Designing a minibinder against an arrestin-like protein

The target is an arrestin-like N-terminal domain-containing protein from the TACK group.

Target sequence: MEVIVEKNLLRQGEPVVGEVKKEGIDAFLIVLIASNLRGEPHQWEILYSYRKNVKLGKGRFEIECPAELPPAVYSRNFKVRWSLVFGIPRLSGKFMWPRKELRLKVMPSFKETSGEMHEIKLEKSIYRPGDVIRGEFELPRGDASKSLVGIKVKEWLIKGEESHSNIYILSEGDLTRAEGRHGWFEIGIEKDITRPEDVSYFYPYTFRSKFSDIEMGISSYVVVENPECILEREIAIIPVEPRIVKREQKR

Starting binder: MVPVFETDGLDAALRHARGFMRIYEENDDGSFTPIHILRMNIYKKGNIYKIAFLYKEDGRNVIRRLILERKDKEYKLLKGERIVVPDEEVDKFF

Backbone model:
């Protein structure tokens, strides 16, 4: 009724665009960033809270979104929530009773990484859940038939002088052929079961963000593990872009 | 009451921290069994490392936690422990 937002699916840095039909409405852009990497092994804490108060005039608006903040990912070690809250400001100007809250689905925006000289050769360096990675490798020494291949995910946080990370296996792959020091493989990437209507990405999508005294991200790697050596190559896993749903209003 | 830390297990974890599938544990007869790491946490501040890793042993969840101090290119074990937990307790450590 009072506010129309064109879409709630955004790329990092993309503004929120909409229209206000009545005077006297303000908005708060709120980003809450939580992690369980720092405390006792599984204690969630708020790392950072971003808040921007935007005064809206009647008519069209654009709300700038900080491009440096992480996407709306709910992974094993991170919960990032983007919200746009509309309401009427109090006389104090510091506290606004929210009337409407709109969750924003801010997707990771990723540029092609270099895939320069690597002992692991891949067809590409950017993938989506459910893709099959096909590649080959050459060991500096040893028997390729004794290799294991897969995808490793690293969820990491640097705050001040402290570095925290959690590393786990996302997918195990198969050797399809081995001849001496040369191996060929396929790795099926675990599927993302996030529904289109969900307002968060429940998958360890690749991203990197630096803000305040915090640097955080999720990195993915193809790994070849052999008794003689370990090879790895960084890749990106990004979401499939869902259909944009127009003109949704919440009261 | 005292957790046992094997030097080869420490070396395997440190040398293969970039890998995800192997450390080695020495058996009573002197042979080595590879251990498939399922999850690993690494904390670092200055020269202090705290490493936790999870693997299965005879269907049980085993968690090893190490505190290490790096001096030059060597690591000194400050503390080590071995914890066996049921499935529902694993997420408390990772």
């Amino acid at each position: 009724m009072e506010v129309i937002v064109e879409k709630n699916l955004l790329r990092q840095g993309e503004p929120v665009v909409g229209e206000v039909k009545k005077e006297g409405i303000d908005a708060f852009l709120i980003v809450l960033i939580a992690s369980n990497l720092r405390g006792e092994p599984h204690q969630w804490e708020i790392l950072y809270s971003y808040r921007k108060n935007v005064k809206l005039g009647k008519g069209r608006f654009e709300i700038e979104c900080p491009a440096e903040l992480p996407p709306a990912v709910y992974s094993r070690n991170f919960k990032v929530r983007w919200s746009l809250v509309f309401g009427i400001p109090r006389l104090s100007g510091k506290f606004m009773w929210p009337r409407k809250e709109l969750r924003l689905k801010v997707m990771p925006s990723f540029k092609e990484t270099s895939g320069e000289m690597h002992e692991i050769k891949l067809e590409k360096s950017i993938y989506r859940p459910g893709d099959v990675i096909r590649g080959e490798f050459e060991l500096p020494r040893g028997d390729a038939s004794k290799s294991l291949v897969g995808i490793k995910v690293k969820e990491w946080l640097i705050k001040g002088e402290e570095s925290h990370s959690n590393i786990y296996i996302l997918s195990e792959g198969d050797l399809t052929r081995a001849e001496g020091r040369h191996g060929w493989f396929e790795i099926g990437i675990e599927k993302d079961i996030t529904r289109p209507e969900d307002v968060s990405y429940f998958y360890p999508y690749t991203f990197r963000s630096k803000f305040s005294d915090i640097e955080m991200g999720i990195s993915s790697y193809v790994v070849v593990e052999n008794p003689e050596c370990i090879l790895e190559r960084e890749i990106a896993i990004i979401p499939v872009e869902p259909r944009i749903v127009k003109r949704e209003q919440k009261r | 009451m005292v957790p046992v830390f094997e030097t080869d297990g420490l070396d395997a974890a440190l040398r293969h921290a970039r890998g995800f599938m192997r450390i080695y544990e020495e058996n009573d007869d002197g042979s080595f069994t590879p251990i498939h790491i399922l999850r690993m946490n690494i904390y670092k501040k200055g020269n202090i490392y705290k490493i936790a890793f999870l693997y299965k042993e005879d269907g049980r969840n085993v968690i090893r936690r190490l505190i290490l101090e790096r001096k030059d290119k060597e690591y000194k074990l400050l503390k080590g422990e071995r914890i066996v937990v049921p499935d529902e307790e694993v997420d408390k450590f990772f």

All structures and changes in binding described here are computed predictions, and none has been checked by experiment.

What happens if we change the binder's alanine 17 to glycine, in a loop where it grazes the target's Lys152 and Ile167? The substitution is predicted to be strongly beneficial, and this becomes the working design. The binder shifts, and Gly17 makes a backbone hydrogen bond to target Tyr221. Binder residues 12 to 14, in the first helix, gain contacts with target Lys154, Ser165 and Ser163, while some contacts elsewhere disappear. The gain may owe more to this new seating than to glycine itself.

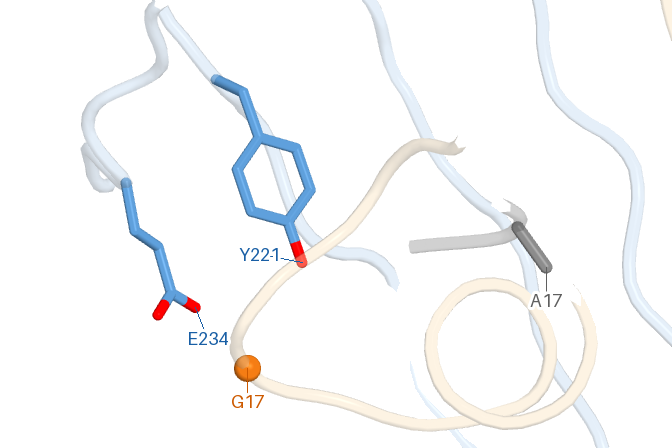
Alanine 17 (gray) to glycine (orange) near target Tyr221 and Glu234 (blue), with the old binder laid onto the new pose. Only one of the repeated predictions is pictured each time, with dashes for its possible hydrogen bonds; the description keeps to bonds found in a majority of the models.

Binder Tyr43, in the fourth strand, rests against target Glu162 and His164, so what comes of changing tyrosine 43 to lysine? The prediction is neutral, and tyrosine stays. Lysine keeps the His164 contact and hydrogen bonds to the backbone of target Leu37 and Gly39, but bonds to target Asn166 are lost, perhaps cancelling the gain.

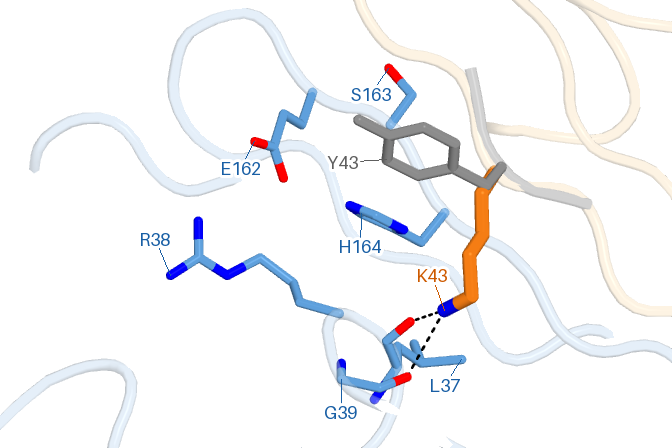
Tyrosine 43 to lysine, with target Leu37, Gly39, Glu162 and His164.

How about arginine 15 to methionine, at a loop position with a backbone hydrogen bond to target Lys154? This too is predicted to be neutral and is set aside. Methionine makes the same bond, which plausibly needs no particular side chain.

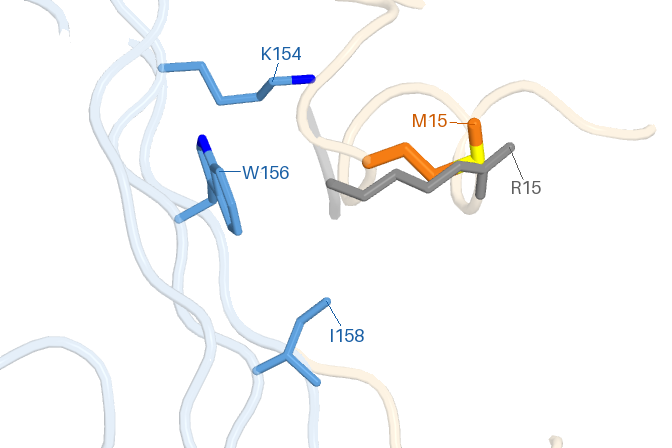
Arginine 15 to methionine, with target Lys154, Trp156 and Ile158.

In the binder's fourth strand, Asn41 hydrogen bonds to target Asn166, and Lys44 pairs backbones with target Ser163. What if we change asparagine 41 to threonine and lysine 44 to leucine? Together they are predicted to be strongly deleterious, and both are dropped. Threonine touches Asn166 without the hydrogen bond, leucine keeps the pairing and leans on Ser163, and the first helix loses its recently gained contacts. This trial cannot divide the blame.

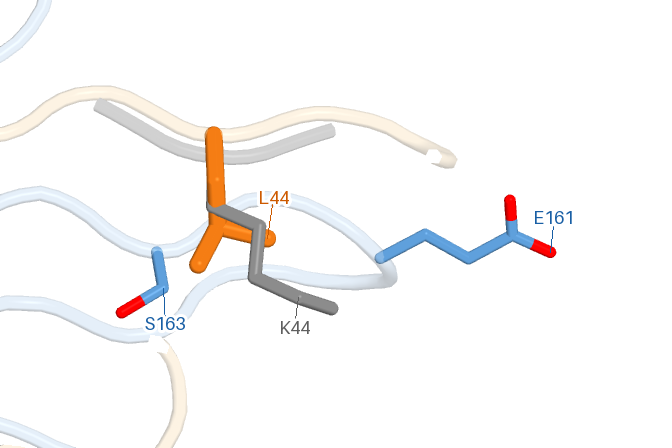
Lysine 44 to leucine, with target Glu161 and Ser163.

What does glycine 17 to tyrosine do, given that glycine's backbone bonds to target Tyr221? It is predicted to be deleterious, so glycine remains. Tyrosine finds no lasting partner, and the same first-helix contacts vanish. A bulky, rigid ring may be hard for this loop to accommodate.

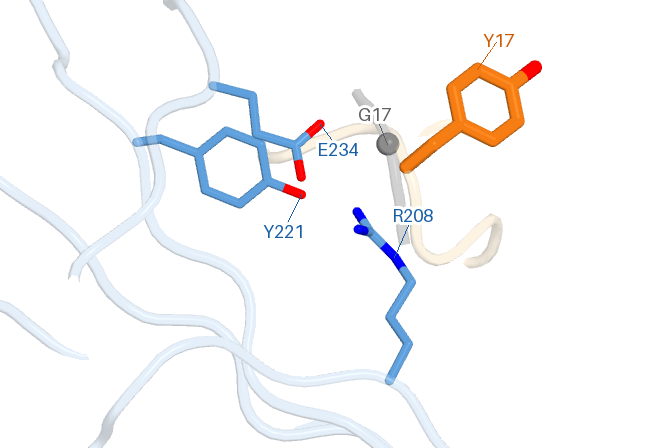
Glycine 17 to tyrosine, with target Arg208, Tyr221 and Glu234.

Binder Met40, in the fourth strand, lies against target Ile167 and makes backbone bonds to it and Asn166, while Phe93, in the binder's second helix, brushes target Pro41. What follows from methionine 40 to arginine with phenylalanine 93 to arginine? A strongly deleterious effect is predicted, and neither is kept. Arg40 holds on to Ile167 but brings positive charge near target Lys152, and Arg93 only skims target His42. The binder shifts and sheds first-helix contacts. Repulsion is a plausible cause, though neither substitution is tested alone.

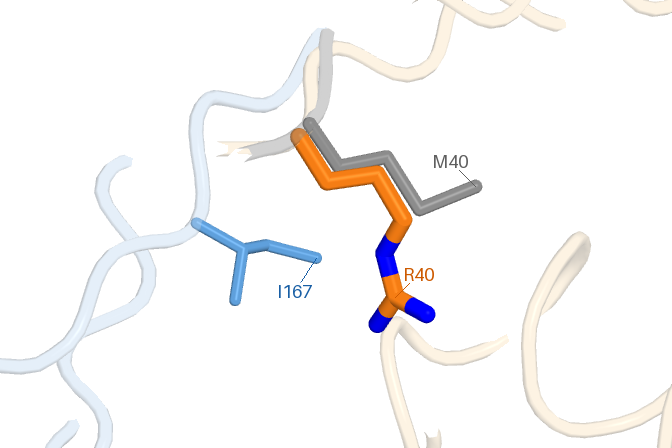
Methionine 40 to arginine, with target Ile167.

The binder's loop residue Phe20 nestles among target Lys152, Ile167, Val223 and Glu232, with a backbone bond to the last. How does phenylalanine 20 to tryptophan fare? It is predicted to be neutral and is not adopted. The larger ring meets target Ile230 and Glu232 and leaves the others, apparently trading one patch for another.

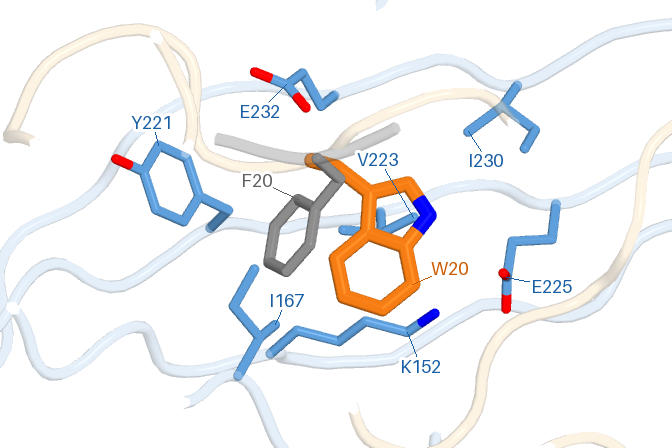
Phenylalanine 20 to tryptophan, with target Lys152, Ile167, Val223, Ile230 and Glu232.

And lysine 92 to arginine, where the second helix lightly meets target Pro41 and His42? The predicted effect is neutral, leaving the working design unchanged. Arginine only grazes His42, so this position probably contributes little.

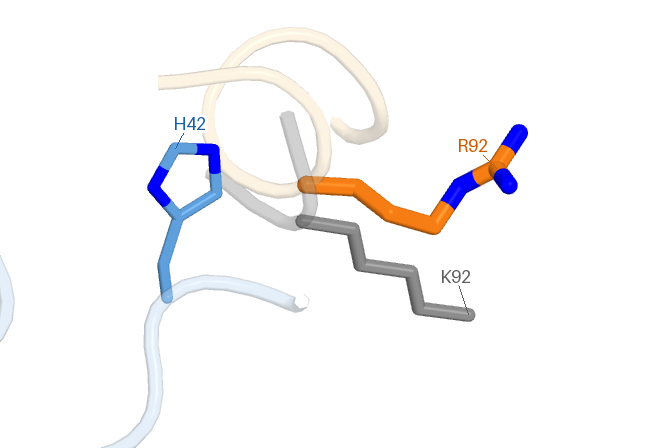
Lysine 92 to arginine, with target His42.

What if asparagine 41 to threonine comes with tyrosine 43 to serine, altering the strand residues that bond to target Asn166 and lie against target Glu162 and His164? The pair is predicted to be neutral and is left behind. Thr41 touches Asn166, Ser43 hydrogen bonds to His164, and binder Lys50 gains a salt bridge to target Glu40. Since threonine is tolerated here, suspicion for the earlier loss leans toward Leu44, although serine could be compensating.

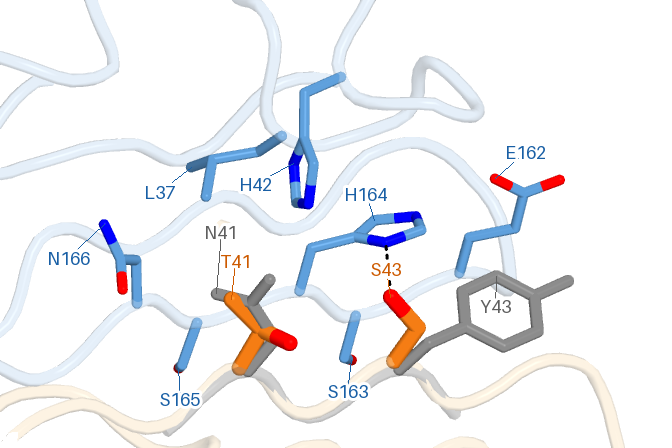
Tyrosine 43 to serine and asparagine 41 to threonine, with target Glu162, His164 and Asn166.

Back at the loop residue that bonds to target Tyr221, what should we expect from glycine 17 to arginine? The prediction is neutral, and glycine is retained. Arginine makes only glancing contact with target Lys154, Tyr221 and Glu234. Smallness therefore cannot be the whole story. A flexible chain may escape crowding that a ring cannot, but the contacts do not explain why alanine fares worse.

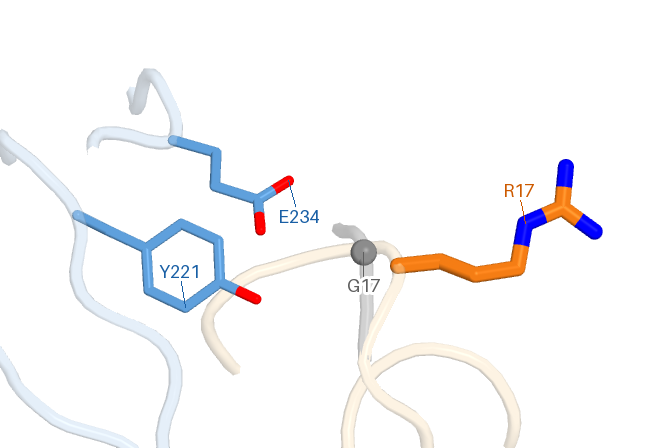
Glycine 17 to arginine, with target Tyr221 and Glu234.

Another binder loop just reaches target Glu161 through Gly46. What does glycine 46 to arginine bring? It is predicted to be neutral and is not carried forward. A salt bridge to Glu161 does form, but it may only repay the cost of ordering a long side chain and displacing water.

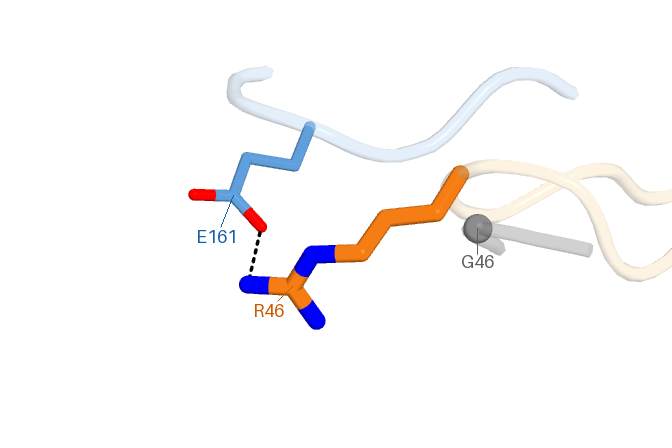
Glycine 46 to arginine, with target Glu161.

The binder's loop residue Arg22 lies against target Cys229 and Ile230, while Arg39 in its fourth strand sits near the like charge of target Arg76. What happens with arginine 22 to tyrosine plus arginine 39 to tryptophan? The combination is predicted to be strongly deleterious and is discarded. The variant cannot be placed reliably on the target, so there are no new contacts to explain the result or single out either ring.

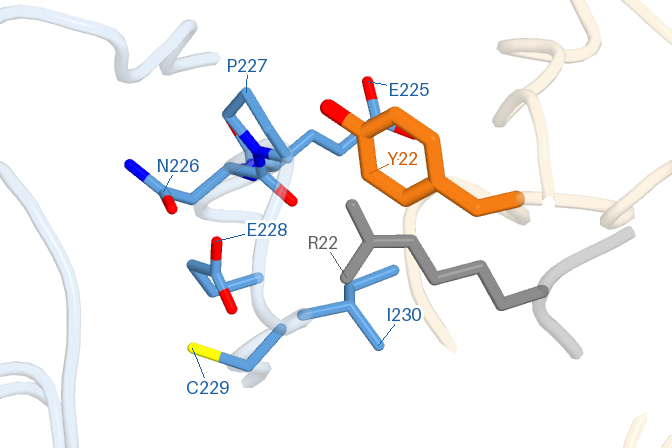
Arginine 22 to tyrosine near target Cys229 and Ile230, with the variant laid onto the earlier design's pose.

What of alanine 13 to aspartate, where the first helix makes a backbone bond to target Ser165? The change is predicted to be neutral, and alanine stays. Aspartate merely brushes target Lys154, and its neighbors in the helix lose contacts too. This suggests that losing those contacts is not enough to explain the earlier setbacks.

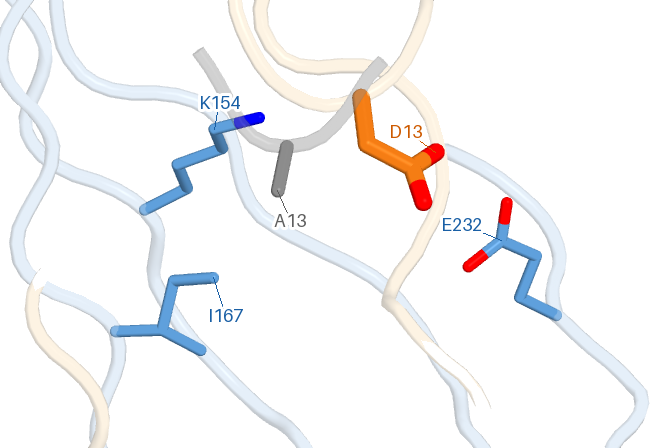
Alanine 13 to aspartate, with target Lys154, Ile167 and Glu232.

Binder Pro3, in the first strand, has no stable target contact, whereas Phe20 sits against target Lys152, Ile167, Val223 and Glu232. How do proline 3 to leucine and phenylalanine 20 to leucine fare together? They are predicted to be strongly beneficial, and both join Gly17 in the working design. Leu20 exchanges Val223 for target Tyr221 and keeps the other contacts, while binder Arg22 gains a salt bridge to Glu232. Leu3 remains without a steady partner. Leucine may fit the patch better than a ring, or removing proline may stabilize the first strand; the trial cannot separate these possibilities.

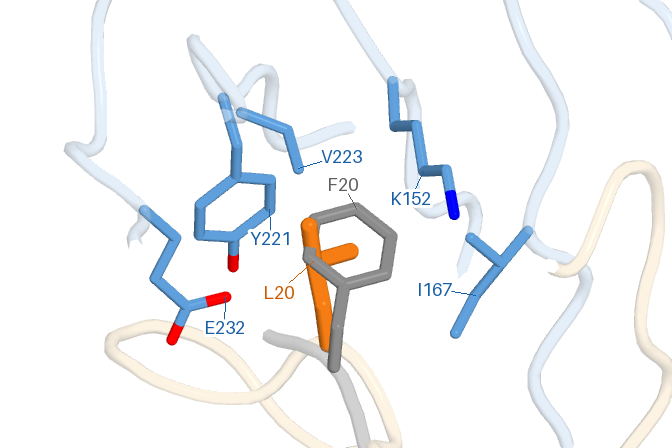
Phenylalanine 20 to leucine, with target Lys152, Ile167, Tyr221, Val223 and Glu232.

The binder's loop residue His36 touches target Leu148 and hydrogen bonds to target Glu225, while Asp91 in its second helix has no consistent contact. What results from histidine 36 to glutamate with aspartate 91 to glutamate? The pair is predicted to be deleterious and is not kept. Glu91 gains a backbone bond to target His42 and a salt bridge to target Arg76, but Glu36 loses histidine's contacts and puts negative charge beside Glu225. That cost may outweigh the gains, though the two substitutions are seen only together.

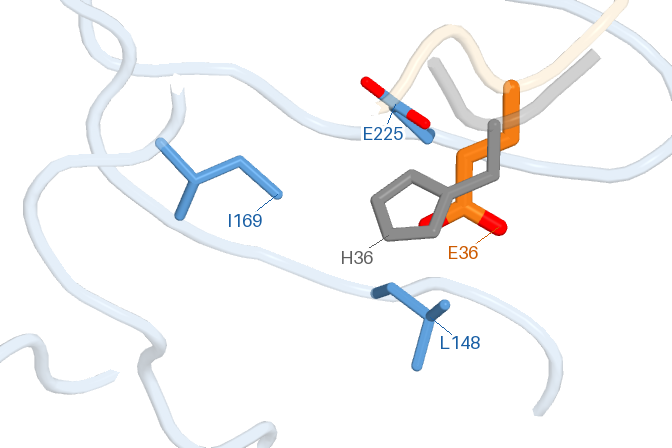
Histidine 36 to glutamate, with target Leu148, Ile169 and Glu225.

The best design overall carries proline 3 to leucine, alanine 17 to glycine and phenylalanine 20 to leucine. It is predicted to be far better than the start, with a confidently modelled interface.

Final binder: MVLVFETDGLDAALRHGRGLMRIYEENDDGSFTPIHILRMNIYKKGNIYKIAFLYKEDGRNVIRRLILERKDKEYKLLKGERIVVPDEEVDKFF

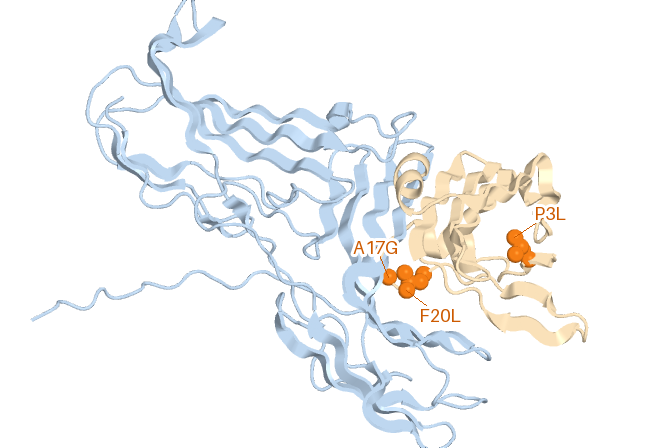
The final complex, with the target pale blue, the binder pale orange and the side chains that differ from the start as orange spheres.

What, then, does this target want? The predictions favor a binder strand whose residues 40, 42 and 44 pair backbones with target Ile167, Ser165 and Ser163. They support keeping the binder's hydrophobic Met40 and polar Lys44, with its Lys45 bridging to target Glu162, while positions 41 and 43 tolerate the polar alternatives seen in the neutral trials.

In the binder's loops, they favor glycine at 17, with arginine tolerated, and leucine at 20 against target Ile167 and Tyr221, accompanied by leucine at 3. They also favor keeping Arg22 beside target Ile230 and Glu232, and His36 as a hydrogen-bonding partner for target Glu225.

They disfavor alanine or tyrosine at 17. On the evidence of paired substitutions only, they also caution against positive charge at 40, negative charge at 36, leucine at 44, and aromatic rings at 22 and 39. An added salt bridge at the rim, as at binder position 46, brings no predicted benefit on its own.